The binder covers two helical stretches of an ASCH domain-containing protein from Alphaproteobacteria, along with an acidic loop leading into the second. This surface mixes nonpolar side chains with charges of both signs. The binder is an antibody Fv, numbered sequentially along each chain.

Target sequence: MDGSGNDWRSLESFAFGDSPDMADRLLGFVLSGAKTATCWSVRDGQQTEIGKRMVVNDGAGQPRAVIETVSLEQLRFNEVGWTFALAEGEGDECLEDWREGHRAYFTRNGGFAPDMMLWCERFRLVETLDAKTLGEGARR

Starting design: VH: QITLKESGPTLVKPTQTLTLTCTVSGFSAANLEFHWIRQPPGKALEWLGVIYFLDNTNYNAAFMSRLTITKDNSKNQVVLTMNNMDPVDTATYYCARFILLIKAFKYWGQGTLVTVSS VL: DIQMTQSPSSLSASVGDRVTITCKASQDIGIRVAWYQQKPGKAPKLLIYDASSRRTGVPDRFSGSGYGTDFTFTISSLQPEDIATYFCQQSYSTSFTFGQGTKLEIK

Co-folded model of the target and the binder:
Amino acid sequence: MDGSGNDWRSLESFAFGDSPDMADRLLGFVLSGAKTATCWSVRDGQQTEIGKRMVVNDGAGQPRAVIETVSLEQLRFNEVGWTFALAEGEGDECLEDWREGHRAYFTRNGGFAPDMMLWCERFRLVETLDAKTLGEGARR
Amino acid sequence: QITLKESGPTLVKPTQTLTLTCTVSGFSAANLEFHWIRQPPGKALEWLGVIYFLDNTNYNAAFMSRLTITKDNSKNQVVLTMNNMDPVDTATYYCARFILLIKAFKYWGQGTLVTVSS
Amino acid sequence: DIQMTQSPSSLSASVGDRVTITCKASQDIGIRVAWYQQKPGKAPKLLIYDASSRRTGVPDRFSGSGYGTDFTFTISSLQPEDIATYFCQQSYSTSFTFGQGTKLEIK
């Protein structure tokens, strides 16, 4: 429990979205507990596995959270339902809003097709890394 | 079904503080960000600022010394406070939602005209 | 701040005409442009985002194009209900800015 040799600095890191501003906003939803899911195109490869922990960076590249993959499945874009879209916690009010937003995202990031295959991940927030924690950890 | 409605005074005297409320209906304001944008008569829209999910804010530099945006999730409301009003601040004030994945303002309130005069 | 300069400031056209409105950004903003329609006394309505993507439900006579600094909004065949003011908006910077608008009238 307390004697963890598990240093988050050894974990693979990433940021959500395709811009620093989007990374900041999507991270905010993770930190609040609203966002517990994410998806990406299968053409980009399998980026995680169940039980894998990763660091989530903010838009400035600073590590802010540790998440752990709890489920991972492949769905076609047009098979994604409201339950998953709601778990993405990105402020969509209905499935159609989720679809419009993600069509826009995939169109600018490698292309969109209604039947494109997605990796669909559910995750849990393991740890938050605030500025004080980062300063202490980074300088040691 | 998803609506934003601005409310508050329609007339404010110079030097007074303006307080406007955006009431969100049809969905929860929690986990969402909200923006205030104004439009002086016959002129371009001016972005005023944003309140993000964690209540952190970002303001247009031209207004930041007199602008405060707050959010009350229990009332599903977003509140704009602007100090030291001047006749040049006469405008229609809108609350709006910026949709991250399309990077645009998809949902707007109907707006409320605020006139600043003595 | 990024300045968005729109032209023309007003435009008169007949039903069925092709209408073109331009917007120039003061710096390279990639595709980070949206276009709005605003009718008198109403809030703006989003039509186009990411320079060329049409919002769901917007008629296909509305289109946009451009990259970098020069952007174009087009109505391919003007309809009577298209009387409005049209604005561009940059979303590249979090300090969002709007064009001054183009007032479109039917002659």

All structures and outcomes here come from computational prediction, not from measurement. Each variant is compared with the parent sequence, the best design up to that point.

The first change is heavy asparagine 31 to phenylalanine, in CDR-H1, where the asparagine hydrogen-bonds to target Ser32 and rests against Ala34. The variant falls far behind in the prediction. No reliable binding pose emerges, but a bulky ring probably cannot replace this small polar contact.

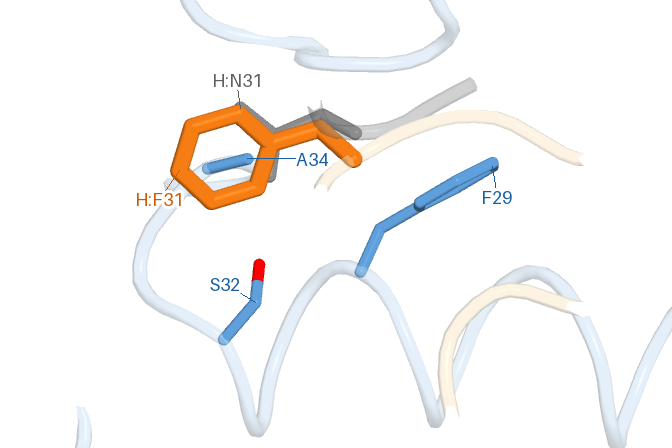
Heavy asparagine 31 (gray) to phenylalanine (orange), with target Phe29, Ser32 and Ala34 in blue. In every panel, a dashed line is a polar contact in that particular model; the text goes by what most predictions agree on, which may be fewer bonds.

Heavy arginine 97 to threonine alters a CDR-H3 residue that forms a salt bridge with target Glu93 and a hydrogen bond to the Gly91 backbone. This is predicted to be severely damaging. The binder's placement becomes uncertain, plausibly because threonine lacks the reach and charge to hold the acidic loop.

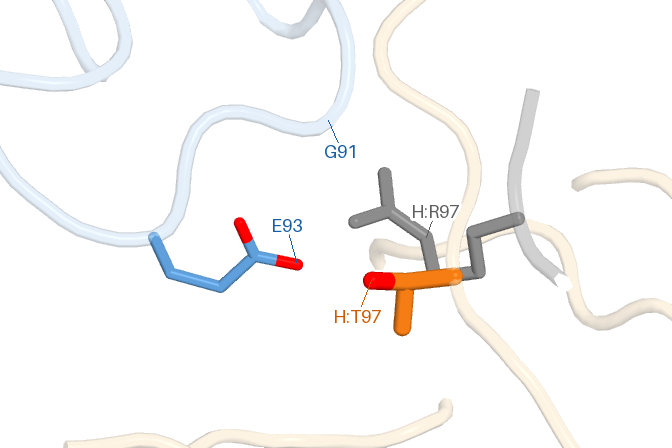
Heavy arginine 97 to threonine, beside target Gly91 and Glu93.

In CDR-L2, light arginine 55 to phenylalanine replaces a side chain that only grazes target Glu100. The modelled interface improves greatly, and the change is carried forward. The ring lies against Glu100, while heavy Arg97, Ile99 and Leu100 gain packing with target Glu93, Asp97 and Phe29, respectively. Better nonpolar fit apparently outweighs the loss of the salt bridge between heavy Lys106 and target Glu100.

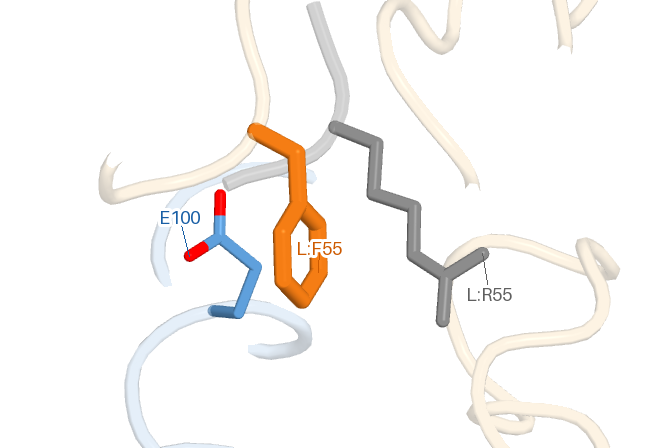
Light arginine 55 to phenylalanine, beside target Glu100.

Heavy leucine 100 to valine shortens a CDR-H3 side chain lying against target Met22, Arg25 and Phe29. It underperforms badly in silico. Valine keeps only Arg25, and heavy Tyr52, Arg97 and Ile99 also lose packing, suggesting that this parent relies on leucine's shape to seat the heavy chain.

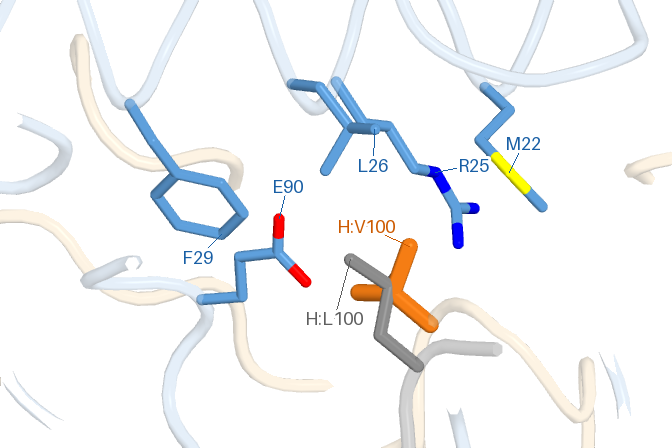
Heavy leucine 100 to valine, among target Met22, Arg25, Leu26, Phe29 and Glu90.

Light phenylalanine 55 to histidine swaps the ring resting on target Glu100 for a smaller, polar one. The change is computed to be strongly unfavorable. Histidine still touches Glu100 and adds a hydrogen bond to it, but heavy Tyr52, Arg97 and Ile99 lose packing, and heavy Lys103 approaches the like charge of target Arg108. A nonpolar ring seems to support the wider interface better.

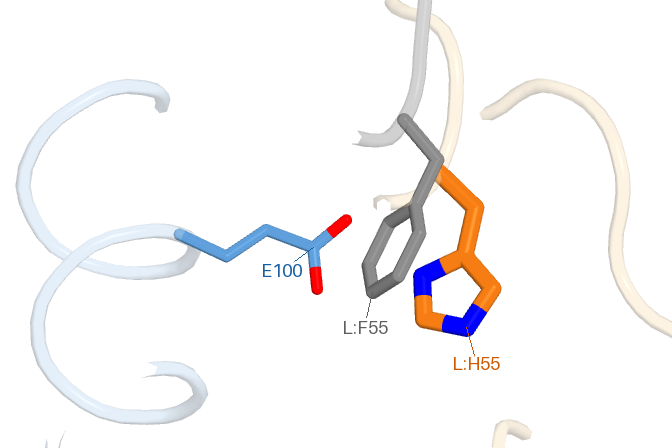
Light phenylalanine 55 to histidine, beside target Glu100.

Light phenylalanine 55 to asparagine puts a small amide at the same contact with target Glu100. The modelled interface deteriorates sharply. There is no dependable pose to inspect, though the result fits a preference for a large nonpolar face here.

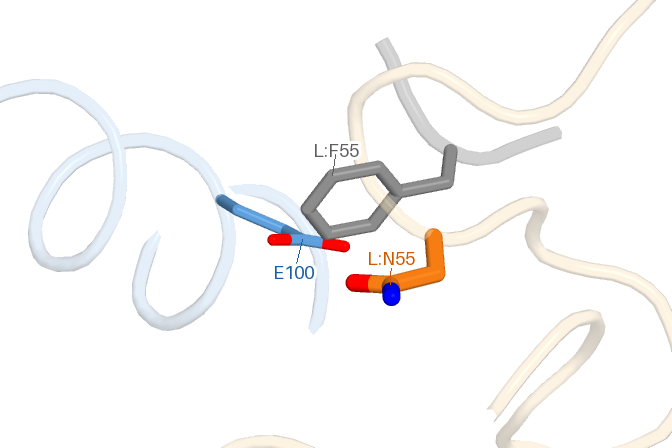
Light phenylalanine 55 to asparagine, beside target Glu100.

At the end of CDR-H3, heavy tyrosine 107 to glutamine replaces a residue that lies against target Glu93 and Asp97 and hydrogen-bonds to the latter. This variant comes out far behind in the prediction. The complex cannot be placed with confidence; a flexible amide presumably cannot reproduce the ring's packing and firmly positioned hydroxyl.

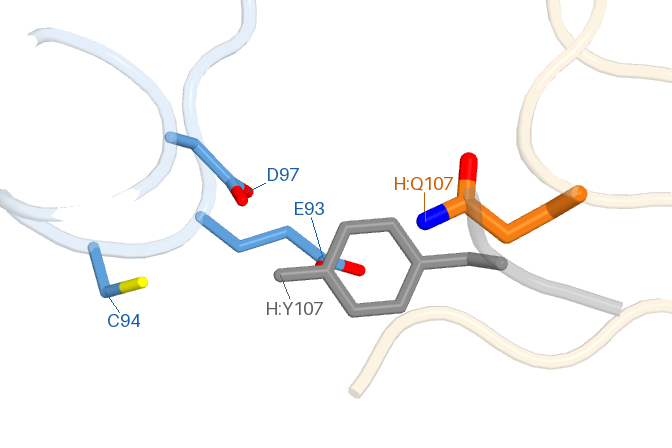
Heavy tyrosine 107 to glutamine, near target Glu93, Cys94 and Asp97.

Heavy leucine 100 to isoleucine moves the branch point of the side chain touching target Met22, Arg25 and Phe29. It is predicted to be highly damaging. Isoleucine keeps those partners, yet heavy Tyr52, Arg97 and Ile99 lose packing, as they do with valine. Branching next to the backbone may shift the loop in this parent.

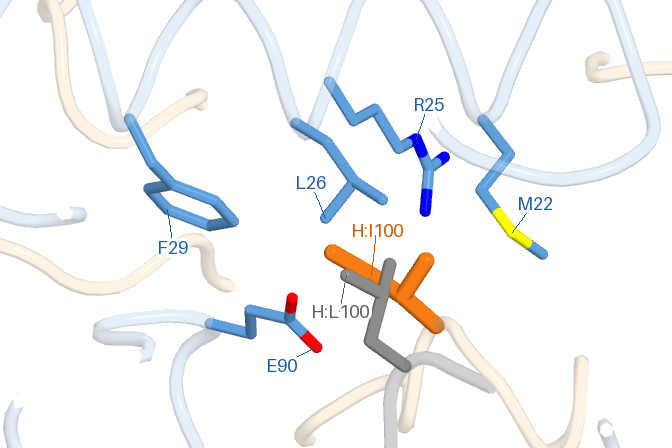
Heavy leucine 100 to isoleucine, among target Met22, Arg25, Leu26, Phe29 and Glu90.

One residue along, heavy isoleucine 99 to asparagine puts a polar group where the parent sequence presses against target Asp97. The variant greatly underperforms in silico. Asparagine merely brushes target Asp92, and heavy Arg97, Leu100 and Ile102 lose some packing, so isoleucine's nonpolar bulk probably braces CDR-H3.

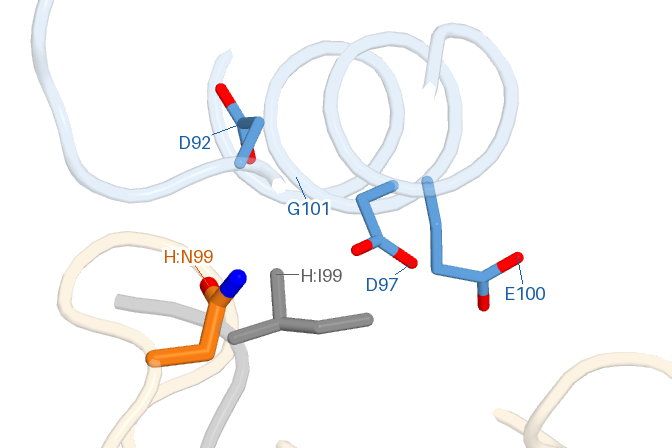
Heavy isoleucine 99 to asparagine, near target Asp92, Asp97, Glu100 and Gly101.

Heavy isoleucine 99 to histidine brings a polar ring to that contact with target Asp97. It is computed to be unfavorable, though less so than asparagine. Histidine hydrogen-bonds to target Asp92 and the Asp97 backbone, which may partly offset the packing lost at heavy Tyr52, Arg97 and Leu100.

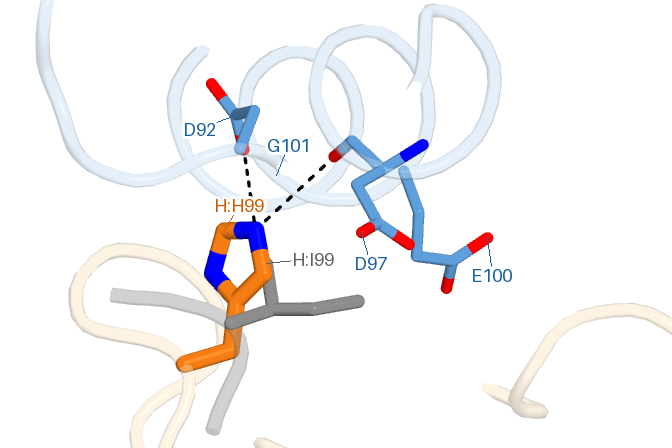
Heavy isoleucine 99 to histidine, near target Asp92, Asp97, Glu100 and Gly101.

Heavy isoleucine 99 to alanine trims the side chain facing target Asp97 to a methyl group. The modelled interface deteriorates greatly. Alanine makes no consistent contact with the target, and heavy Arg97 and Leu100 again lose packing, which supports a space-filling role for isoleucine.

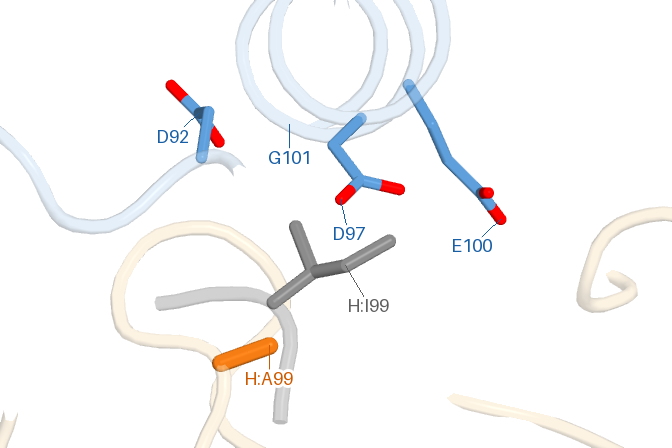
Heavy isoleucine 99 to alanine, near target Asp92, Asp97, Glu100 and Gly101.

Light threonine 56 to glutamine lengthens a CDR-L2 residue that hydrogen-bonds to target Glu100 through both backbone and side chain. The prediction puts this variant far behind. Glutamine retains the backbone bond, but its side chain now touches and hydrogen-bonds to target Glu96. Threonine's short link to Glu100 is probably the more valuable one.

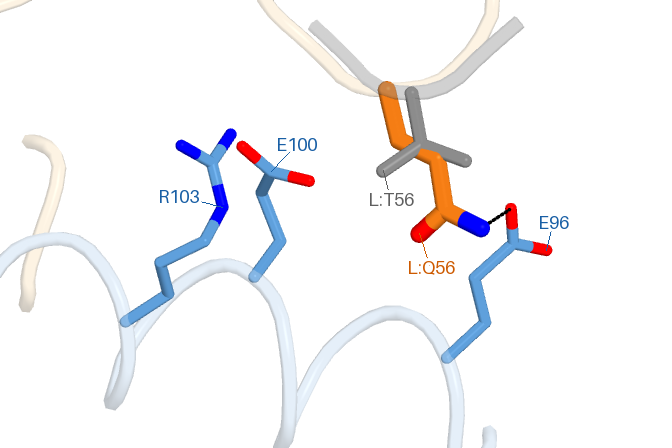
Light threonine 56 to glutamine, near target Glu96, Glu100 and Arg103.

Heavy leucine 32 to arginine introduces a charge where CDR-H1 rests on target Gly91. The variant outperforms the parent sequence in silico and takes its place. Arginine lies along target Glu93 and forms a salt bridge with it, so the gain likely comes from complementing the acidic loop.

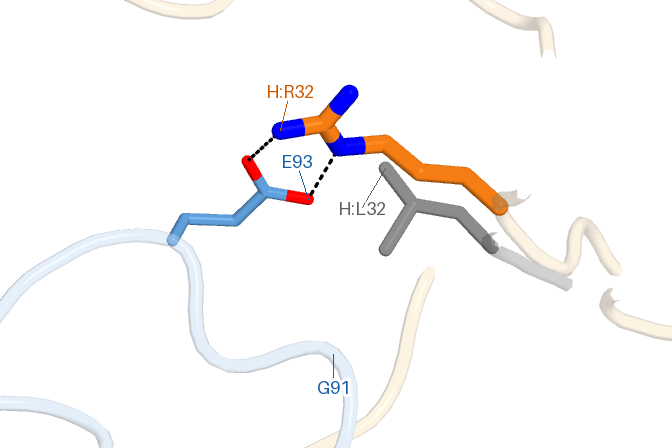
Heavy leucine 32 to arginine, beside target Gly91 and Glu93.

On this new parent, heavy leucine 100 to valine shortens a side chain that now touches target Met22 and Phe29. The change is again computed to be strongly unfavorable. Valine only skims target Met22, Arg25, Leu26 and Glu90, and heavy Tyr52 loses its contact with Arg25. The shorter, differently branched residue appears to fit this arrangement poorly.

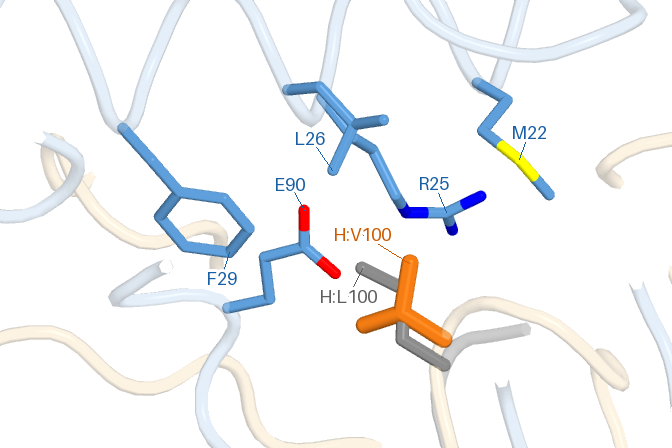
Heavy leucine 100 to valine, among target Met22, Arg25, Leu26, Phe29 and Glu90.

In CDR-H2, heavy phenylalanine 53 to valine removes a ring that contacts target Phe29, Ser32 and Ala34. This is predicted to be advantageous and joins the parent sequence. Valine sits against target Gly28, Phe29 and Ser32. Heavy Asn31 recovers the contacts with target Ser32 and Ala34 seen in the starting design, and heavy Glu33 reaches target Phe29. The smaller residue probably lets CDR-H1 settle against the helix.

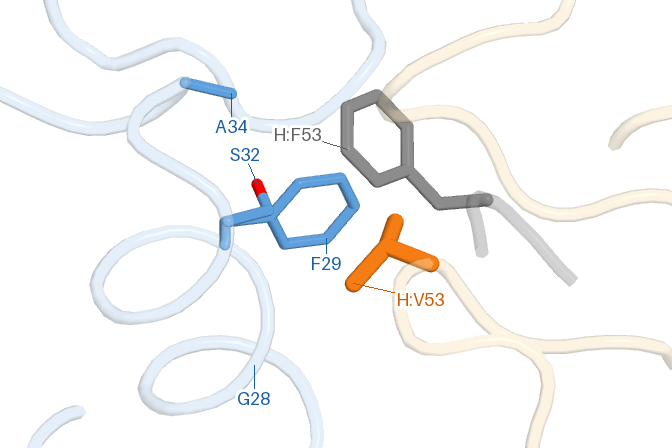
Heavy phenylalanine 53 to valine, near target Gly28, Phe29, Ser32 and Ala34.

With heavy Val53 in place, heavy leucine 100 to valine alters a residue contacting target Met22, Arg25 and Leu26. The change is predicted to be tolerated, coming out about level, and the parent sequence keeps leucine. Valine meets target Arg25 and Phe29, while heavy Phe98, Lys103 and Lys106 gain packing and heavy Glu33 and Tyr52 lose some. Only heavy position 53 distinguishes this from the previous valine variant, so the smaller residue there may give the interface room to adjust.

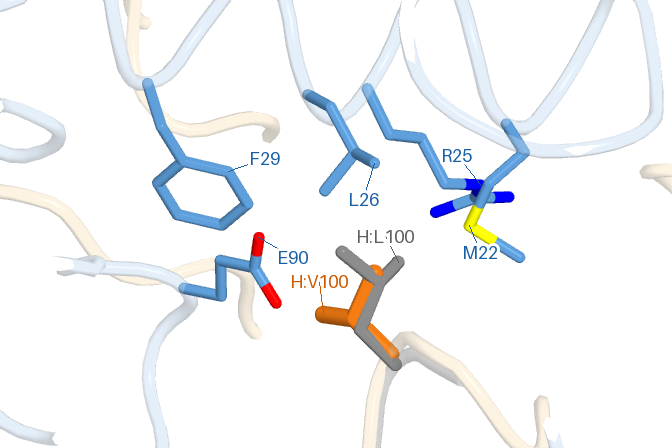
Heavy leucine 100 to valine, among target Met22, Arg25, Leu26, Phe29 and Glu90.

Heavy valine 53 to tryptophan enlarges the side chain facing target Gly28, Phe29 and Ser32. It underperforms by a wide margin in silico. Tryptophan covers target Arg25, Gly28 and Phe29 and hydrogen-bonds to the Gly28 backbone, but heavy Asn31 and Glu33 lose the contacts gained with valine. Its bulk likely holds CDR-H1 away from the target.

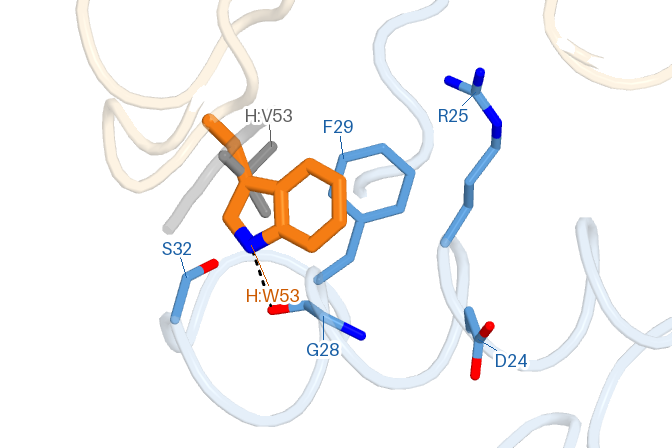
Heavy valine 53 to tryptophan, near target Asp24, Arg25, Gly28, Phe29 and Ser32.

The best design of the series combines light arginine 55 to phenylalanine, heavy leucine 32 to arginine and heavy phenylalanine 53 to valine. It comes out far ahead of the start in the prediction, with a confidently modelled interface.

Final design: VH: QITLKESGPTLVKPTQTLTLTCTVSGFSAANREFHWIRQPPGKALEWLGVIYVLDNTNYNAAFMSRLTITKDNSKNQVVLTMNNMDPVDTATYYCARFILLIKAFKYWGQGTLVTVSS VL: DIQMTQSPSSLSASVGDRVTITCKASQDIGIRVAWYQQKPGKAPKLLIYDASSRFTGVPDRFSGSGYGTDFTFTISSLQPEDIATYFCQQSYSTSFTFGQGTKLEIK

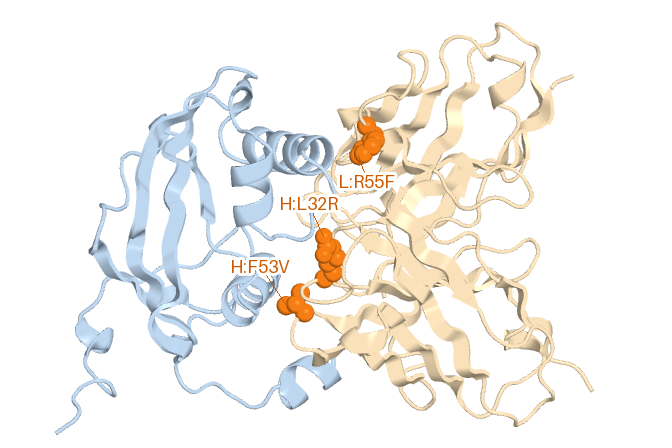
The whole final complex, with the target in pale blue, the binder in pale orange and the side chains that differ from the start as orange spheres.

Around the target's acidic loop, the predictions favor long, positively charged side chains, with heavy Arg32 and Arg97 both pairing with target Glu93. Along the following helix they favor close packing, even against acidic residues: heavy Ile99 and Tyr107 on target Asp97, and light Phe55 on target Glu100, beside the short hydrogen bond donor light Thr56. On the other helix they favor compact residues, with heavy Val53 against target Gly28 and Phe29, and heavy Asn31 bonding to target Ser32. Leucine is the safest choice at heavy position 100, facing target Met22, where valine is tolerated only alongside heavy Val53.

The predictions argue against large rings at heavy positions 31 and 53, polar residues at light position 55, and small or polar residues at heavy position 99. They also warn against judging a change by its own contacts, since a new hydrogen bond repeatedly fails to make up for what is lost around it.